Interviewer: What surface does this nanobody cover on its target, enterobactin synthase component D from Methylovirgula sp. 4M-Z18?

The target sequence is: MLSDQADKQLDLGILFPPQVEVAVRRGAAAGELYPEEAALCGRFAPKRLREFAMGRLAARQVLARMGIEHFPLLKRPDETALWPEGITGSITHTDGICLVAAARAPIAALGIDAEIVSHVTAELWQQIFTQREAALLHRLSARQRQRHAAAIFSAKEAFYKCQYVLTGEWLEFEDIEVAVTEENEAFLRFAVRPQRTLTLQQHFAPLWHGRAAFPAEDLVVTGVVLSRTL

The starting nanobody, numbered sequentially rather than by an antibody scheme, is: QVQLQESGGGLVQAGGSLRLSCAASGSDSDINAKGWYRQAPGKEREFVAGILLSGSTRYADSVKGRFTISRDNDTVYLQMNSLKPEDTAVYYCAAWSHPLGPLRGYYDYWGQGTQVTVSS

This is the structural model for those sequences.
Amino acid sequence: MLSDQADKQLDLGILFPPQVEVAVRRGAAAGELYPEEAALCGRFAPKRLREFAMGRLAARQVLARMGIEHFPLLKRPDETALWPEGITGSITHTDGICLVAAARAPIAALGIDAEIVSHVTAELWQQIFTQREAALLHRLSARQRQRHAAAIFSAKEAFYKCQYVLTGEWLEFEDIEVAVTEENEAFLRFAVRPQRTLTLQQHFAPLWHGRAAFPAEDLVVTGVVLSRTL
Amino acid sequence: QVQLQESGGGLVQAGGSLRLSCAASGSDSDINAKGWYRQAPGKEREFVAGILLSGSTRYADSVKGRFTISRDNDTVYLQMNSLKPEDTAVYYCAAWSHPLGPLRGYYDYWGQGTQVTVSS
Repeated sequence: MLSDQADKQLDLGILFPPQVEVAVRRGAAAGELYPEEAALCGRFAPKRLREFAMGRLAARQVLARMGIEHFPLLKRPDETALWPEGITGSITHTDGICLVAAARAPIAALGIDAEIVSHVTAELWQQIFTQREAALLHRLSARQRQRHAAAIFSAKEAFYKCQYVLTGEWLEFEDIEVAVTEENEAFLRFAVRPQRTLTLQQHFAPLWHGRAAFPAEDLVVTGVVLSRTL
Repeated sequence: QVQLQESGGGLVQAGGSLRLSCAASGSDSDINAKGWYRQAPGKEREFVAGILLSGSTRYADSVKGRFTISRDNDTVYLQMNSLKPEDTAVYYCAAWSHPLGPLRGYYDYWGQGTQVTVSS
């Protein structure tokens, strides 16, 4: 279960290369938004408004570290965040916290996702996992099975957000497969394998990797990054 | 909370058309996609059509070229042309936060369903 003290101990540096800025935020007041950001919230219920404000304040924090001040983070027509020119970013939230990651070139795109491990229940497996993923999960202890299932689900979410920035392509869960390539108590490394030809392959060879961390027992956070070779 | 209400179902002869509507109420959602699923008697619920906030659409192979999904604000429409008896089913509107598709019991919302019956 997430607590205020668990949030203060989140170490997300392992998820991304050093040039990616990451911020975590638990609270925000709507009055802290820039006027242009506040204008986007006219129909939001209180919970949605708090989540939106947390995301925008966390984005402000990462942008400030990148030397960008006073940048209202608006939306594109497809409802994705409108980052400054030359910057790519991703926002995720789960009950009580918000996470933002952003970077400049040569990072072309990134995705971050957070999930409550206990919410990824066995009834969801048919919808999320390939036959191979499910078979591998069944070989794990019950303890590790739930952690890996949540990590693979979150990895698919993070990958989707990462590739969507570049392609706009709609993917299904079965279009990609996640293979864990390294594991210890604190984190997983994984590879993402296409199960059909994806539009992303026009831009990047299918050597796609990411990392998952478990900053609290019931929380997984995943990151996926795509960089152009300089 | 998001509440979804379908309308426009009914009885139609093969070759005919129907237009389904799905009205959403509630403003507290991170909905990224809306769409239609259907369930024929004795069969599992299957995807029919979906639309992202971006406007990007997807169709099941069985309805491609005959059905069109569209959106006007919070209302999603399914125009069903050239209907066949095998299109007979209960049609469900769905809304979900994750574009990869709705996950039952995990950030998704469903309507009550509307019956479409296509007679020979």

Designer: It covers helices and loops where the target's aromatic F153, Y160, W170 and F173 lie among charged residues such as K156, E157 and E172. The binder's CDR3 makes most of the contacts. Every structure and outcome here is inferred from computer predictions, and none is measured.

Interviewer: The first round makes H98F and R104V in CDR3. What happens?

Designer: Predicted binding is improved, and both are kept. H98 hydrogen-bonds to target E157 and touches F173; F98 gives up both contacts and rests against E157 and F153. R104 only grazes the target, whereas V104 makes a backbone hydrogen bond to its Q127. Either substitution could be responsible.

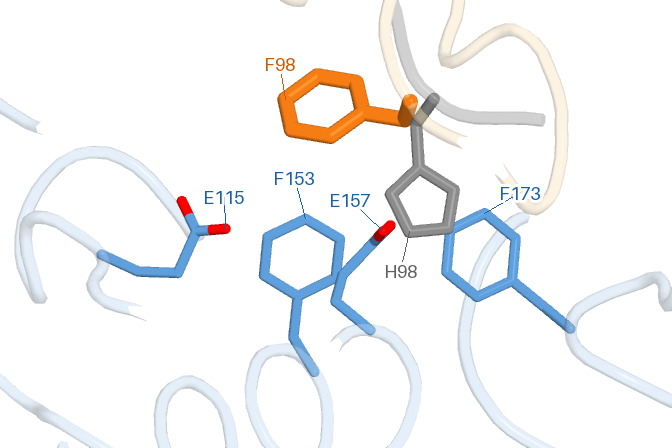
H98F is shown beside target F153, E157 and F173, with the old side chain gray, the new one orange and target residues blue. Throughout, dashed lines are the polar contacts of just the one model drawn; the description keeps to bonds found in a majority of the models.

Interviewer: What about S29D in CDR1 with L53K in CDR2?

Designer: Predicted affinity is lower than for the best design so far, so both are dropped. S29 lies against target R48, and L53 against target E79. The new charges look complementary, but the variant has no reliable pose to show why it loses.

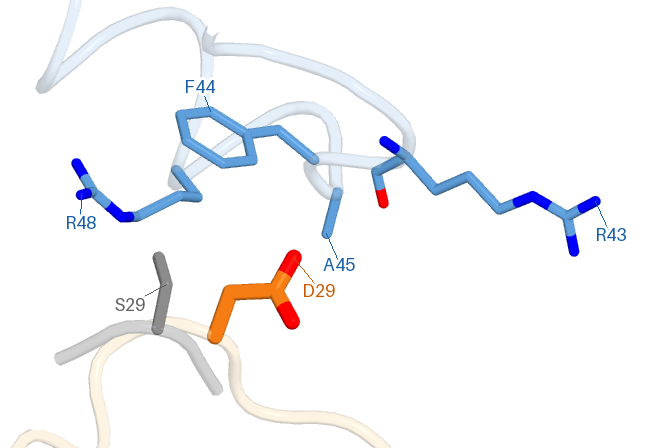
S29D is shown near target R43 and R48.

Interviewer: And F98T with P99M, in CDR3?

Designer: The pair is predicted to improve binding and carries forward. T98 keeps target F153 and E157 and regains F173. P99 touches only target Y160, while M99 also reaches E157 and K161 and makes a backbone hydrogen bond to E157. Replacing proline frees a backbone NH, which may contribute. Binder L103 also picks up target L124.

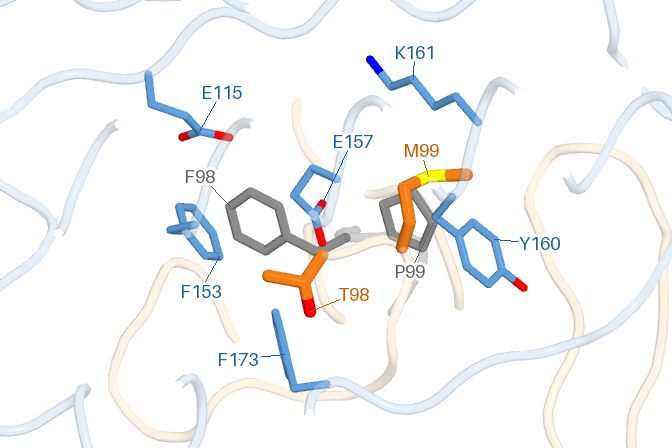
F98T and P99M are shown among target F153, E157, Y160, K161 and F173.

Interviewer: How do L53I in CDR2 and L100R in CDR3 fare?

Designer: Predicted binding is far weaker, and neither stays. L53 contacts target E79, while L100 nestles among target K156, E157, Y160, L171, E172, F173 and I176. Arginine may suit that partly nonpolar pocket poorly, but the variant cannot be placed with confidence, and L53I may share the blame.

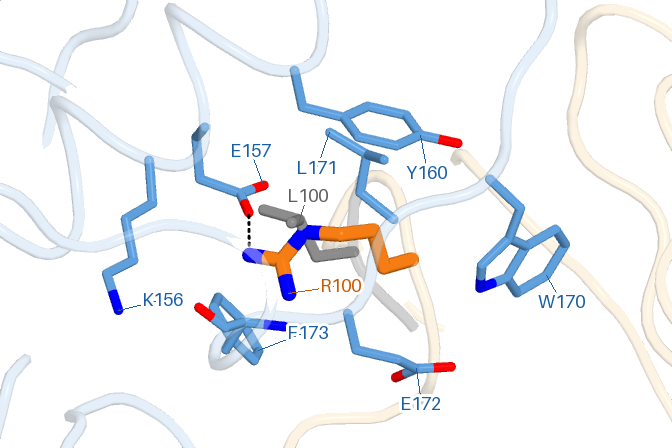
L100R is shown with target K156, Y160, L171 and F173.

Interviewer: What comes of G50L in CDR2, with W96F and P102L in CDR3?

Designer: Predicted affinity is higher, making this the best design so far. G50 hardly reaches target W170, whereas L50 packs against it, a plausible source of the gain, though not an isolated one. F96 loses the faint W170 contact that W96 has. P102 brushes target Q127, and L102 also brushes W170 and F173. Binder M99 and L100 stop packing against target E157.

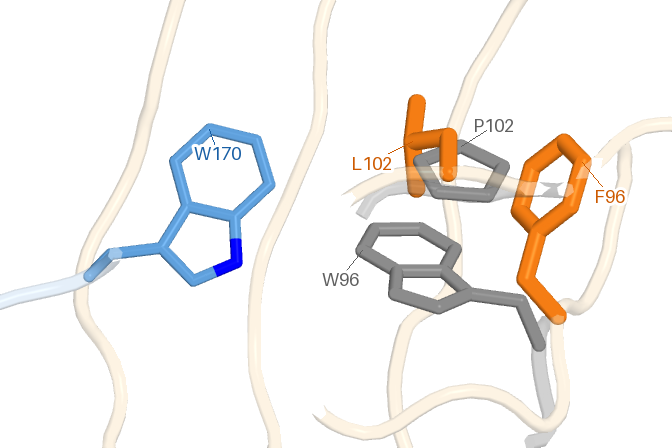
W96F and P102L are shown around target W170.

Interviewer: Suppose S29D in CDR1 comes with G101Q in CDR3?

Designer: They are predicted to impair binding severely and are discarded. Beforehand, S29 touches target R48, and G101 bonds backbone to backbone with target L171. A side chain might disturb that close approach, but no dependable pose confirms it, and S29D has already appeared in a losing pair.

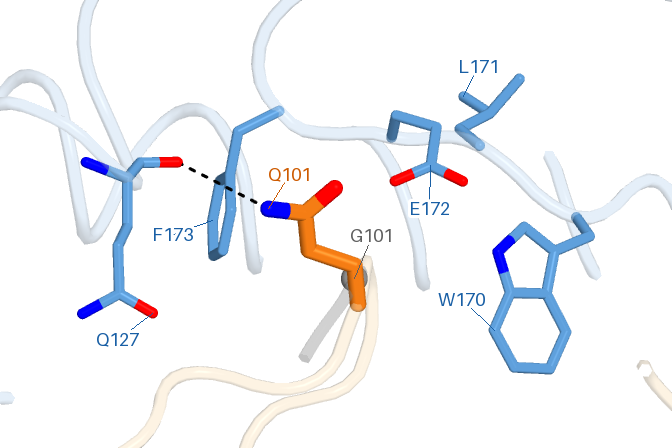
G101Q is shown near target W170, L171 and E172.

Interviewer: What about S29H, L53F and L100P, one in each CDR?

Designer: Predicted binding is greatly reduced, so none is kept. The original residues meet target R48, E79 and the Y160 pocket, respectively; the new contacts are uncertain. L100 by now makes a backbone hydrogen bond to target E157, which proline, lacking an NH, could disrupt.

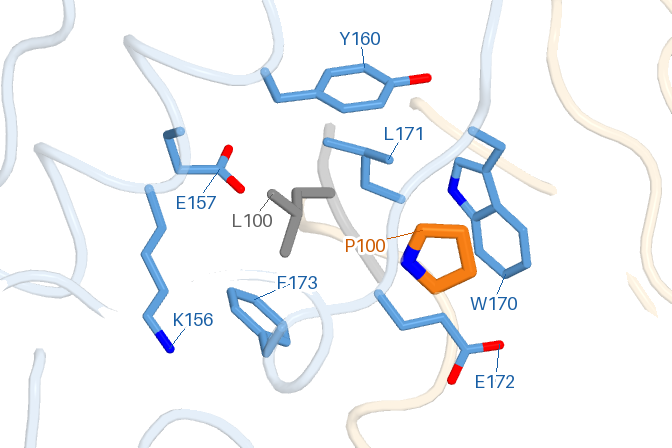
L100P is laid onto the earlier design's pose beside target E157, Y160 and F173.

Interviewer: And L100E with L102P, both in CDR3?

Designer: Predicted affinity is much lower, with no trustworthy pose, and both leucines stay. L102 touches the target only lightly, but L100 fills the pocket, where glutamate would bring negative charge near target E157 and E172. Repulsion is a reasonable guess, though the proline may matter too.

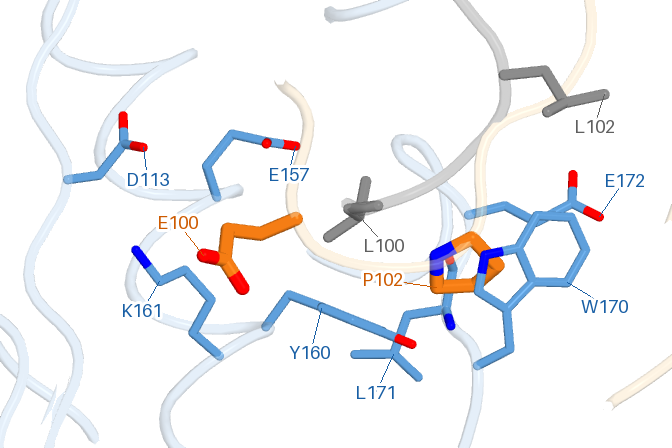
L100E and L102P are overlaid on the earlier design's pose near target E157, Y160, W170 and E172.

Interviewer: What does G105Y do alone in CDR3?

Designer: It makes predicted binding far weaker and is rejected. G105 just skims target L124, so its contacts don't explain the loss, and the variant's placement is unresolved. The loop may need glycine's small size or backbone freedom.

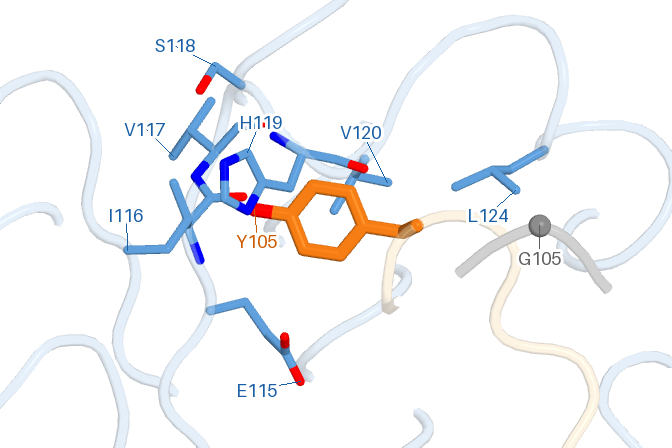
G105Y is laid onto the earlier design's pose near target E115, H119 and L124.

Interviewer: How about S29R in CDR1 and L103F in CDR3?

Designer: Predicted binding is sharply reduced, and the best design so far stands. L103 fits among target L124, Q127, I128, F153 and F173, where a rigid ring might be too bulky. R29 would also put positive charge near target R48, which S29 touches. Without a credible pose, both explanations remain tentative.

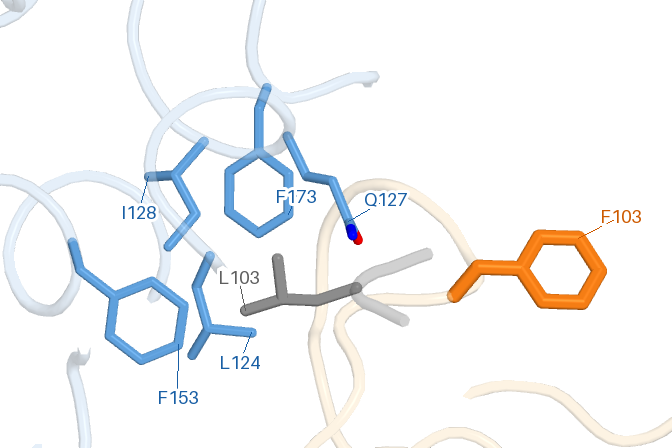
L103F is shown among target L124, Q127, I128, F153 and F173.

Interviewer: What does the single CDR3 substitution L100M give?

Designer: Stronger predicted binding, so it carries forward. M100 keeps leucine's contacts with target K156, Y160, L171, E172 and F173 and the backbone hydrogen bond to E157, and adds one to W170. Binder S56 now meets target W170 too, although binder G101 loses its bond to target L171. A flexible, unbranched, nonpolar side chain seems to settle better here.

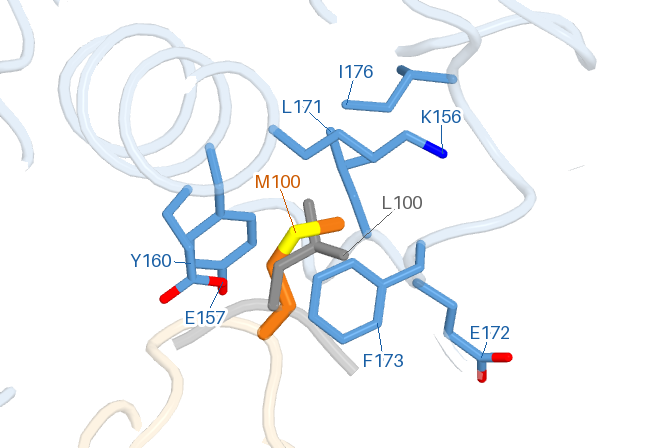
L100M is shown with target K156, E157, Y160, L171 and F173.

Interviewer: The next round combines L50G in CDR2 with T98P and M100K in CDR3. What follows?

Designer: Predicted binding is weaker, and all three are dropped. The pose shifts. G50 nearly loses target W170, and P98 meets target Y160 and W170 in place of F153, E157 and F173. K100 trades methionine's pocket for salt bridges to target D113 and E115 and packing against F153 and E157. CDR2 gains some contacts, but binder M99 loses its hydrogen bond to target E157. The new interactions apparently fail to repay those lost.

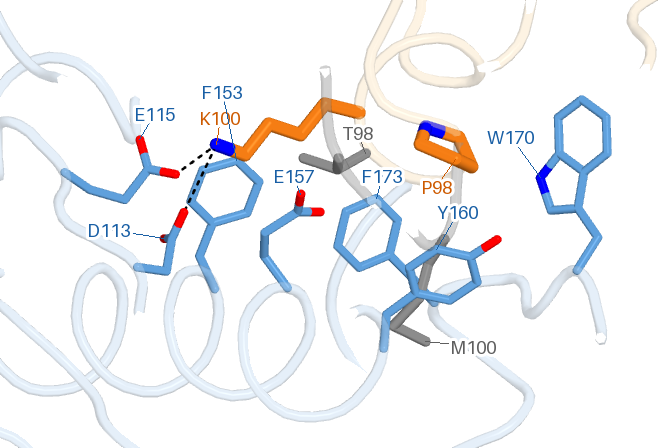
T98P and M100K are shown near target D113, E115, Y160 and W170, with the old binder laid onto the new pose.

Interviewer: And S56W, in CDR2?

Designer: It is predicted to impair binding heavily, so serine stays. S56 already sits against target W170, and there may be no room for a second large ring, though the variant gives no reliable structure to check.

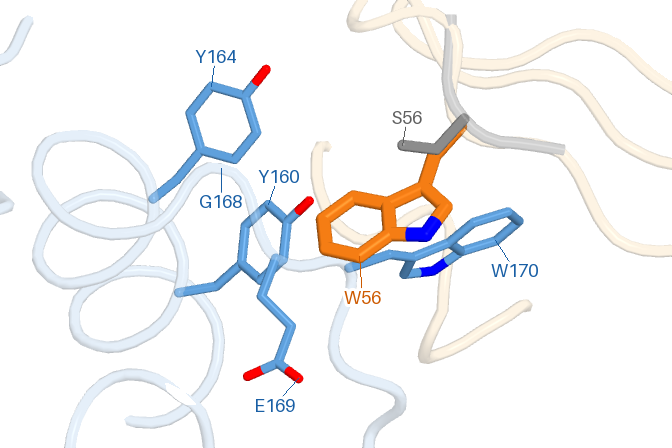
S56W is overlaid on the earlier design's pose beside target Y164 and W170.

Interviewer: What about D28M in CDR1 with Y107H in CDR3?

Designer: Predicted binding is essentially unchanged, and neither is adopted. D28 grazes target R48 and E51, while M28 has no consistent contact. H107 preserves tyrosine's packing and hydrogen bond with target H119, suggesting either polar ring can serve. Binder S54 gains contact with target D78, to no evident benefit.

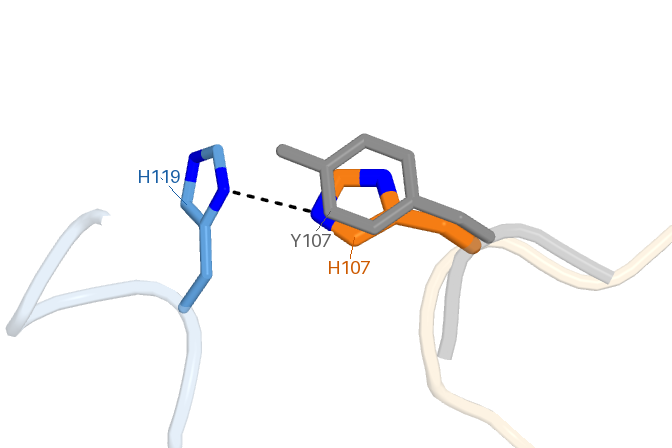
Y107H is shown beside target H119.

Interviewer: Which design comes out best overall?

Designer: The one from the L100M round, carrying G50L, W96F, H98T, P99M, L100M, P102L and R104V. Its predicted binding is far stronger than the starting nanobody's, and its interface is modelled with confidence.

Its sequence is: QVQLQESGGGLVQAGGSLRLSCAASGSDSDINAKGWYRQAPGKEREFVALILLSGSTRYADSVKGRFTISRDNDTVYLQMNSLKPEDTAVYYCAAFSTMMGLLVGYYDYWGQGTQVTVSS

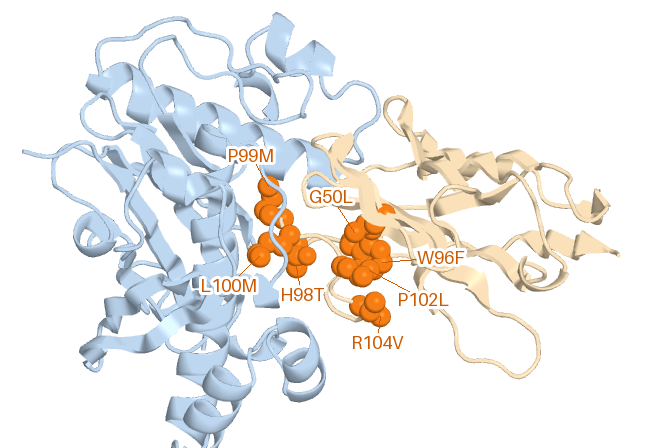
The final complex shows the target in pale blue and the binder in pale orange, with side chains that differ from the start as orange spheres.

Interviewer: So what does this target want from a binder?

Designer: The predictions favor nonpolar CDR3 anchors of moderate size. Position 100 fills the pocket by target Y160, L171 and F173, with methionine preferred to leucine, and L103 covers the patch around target I128 and F153. Binder T98 and M99 pack alongside, while backbone hydrogen bonds reach target E157, W170 and Q127. The binder's polar rings at 106 and 107 meet target H119. In CDR2, L50, L52, a small S56 and R58 surround target W170, with R58 also forming a salt bridge to target E172.

The predictions argue against large aromatics at binder positions 56 and 105. They also disfavor variants with charge or proline at 100, phenylalanine at 103, or changes at 29, 53 and 101, although those substitutions appear only in combinations, so their individual costs are uncertain.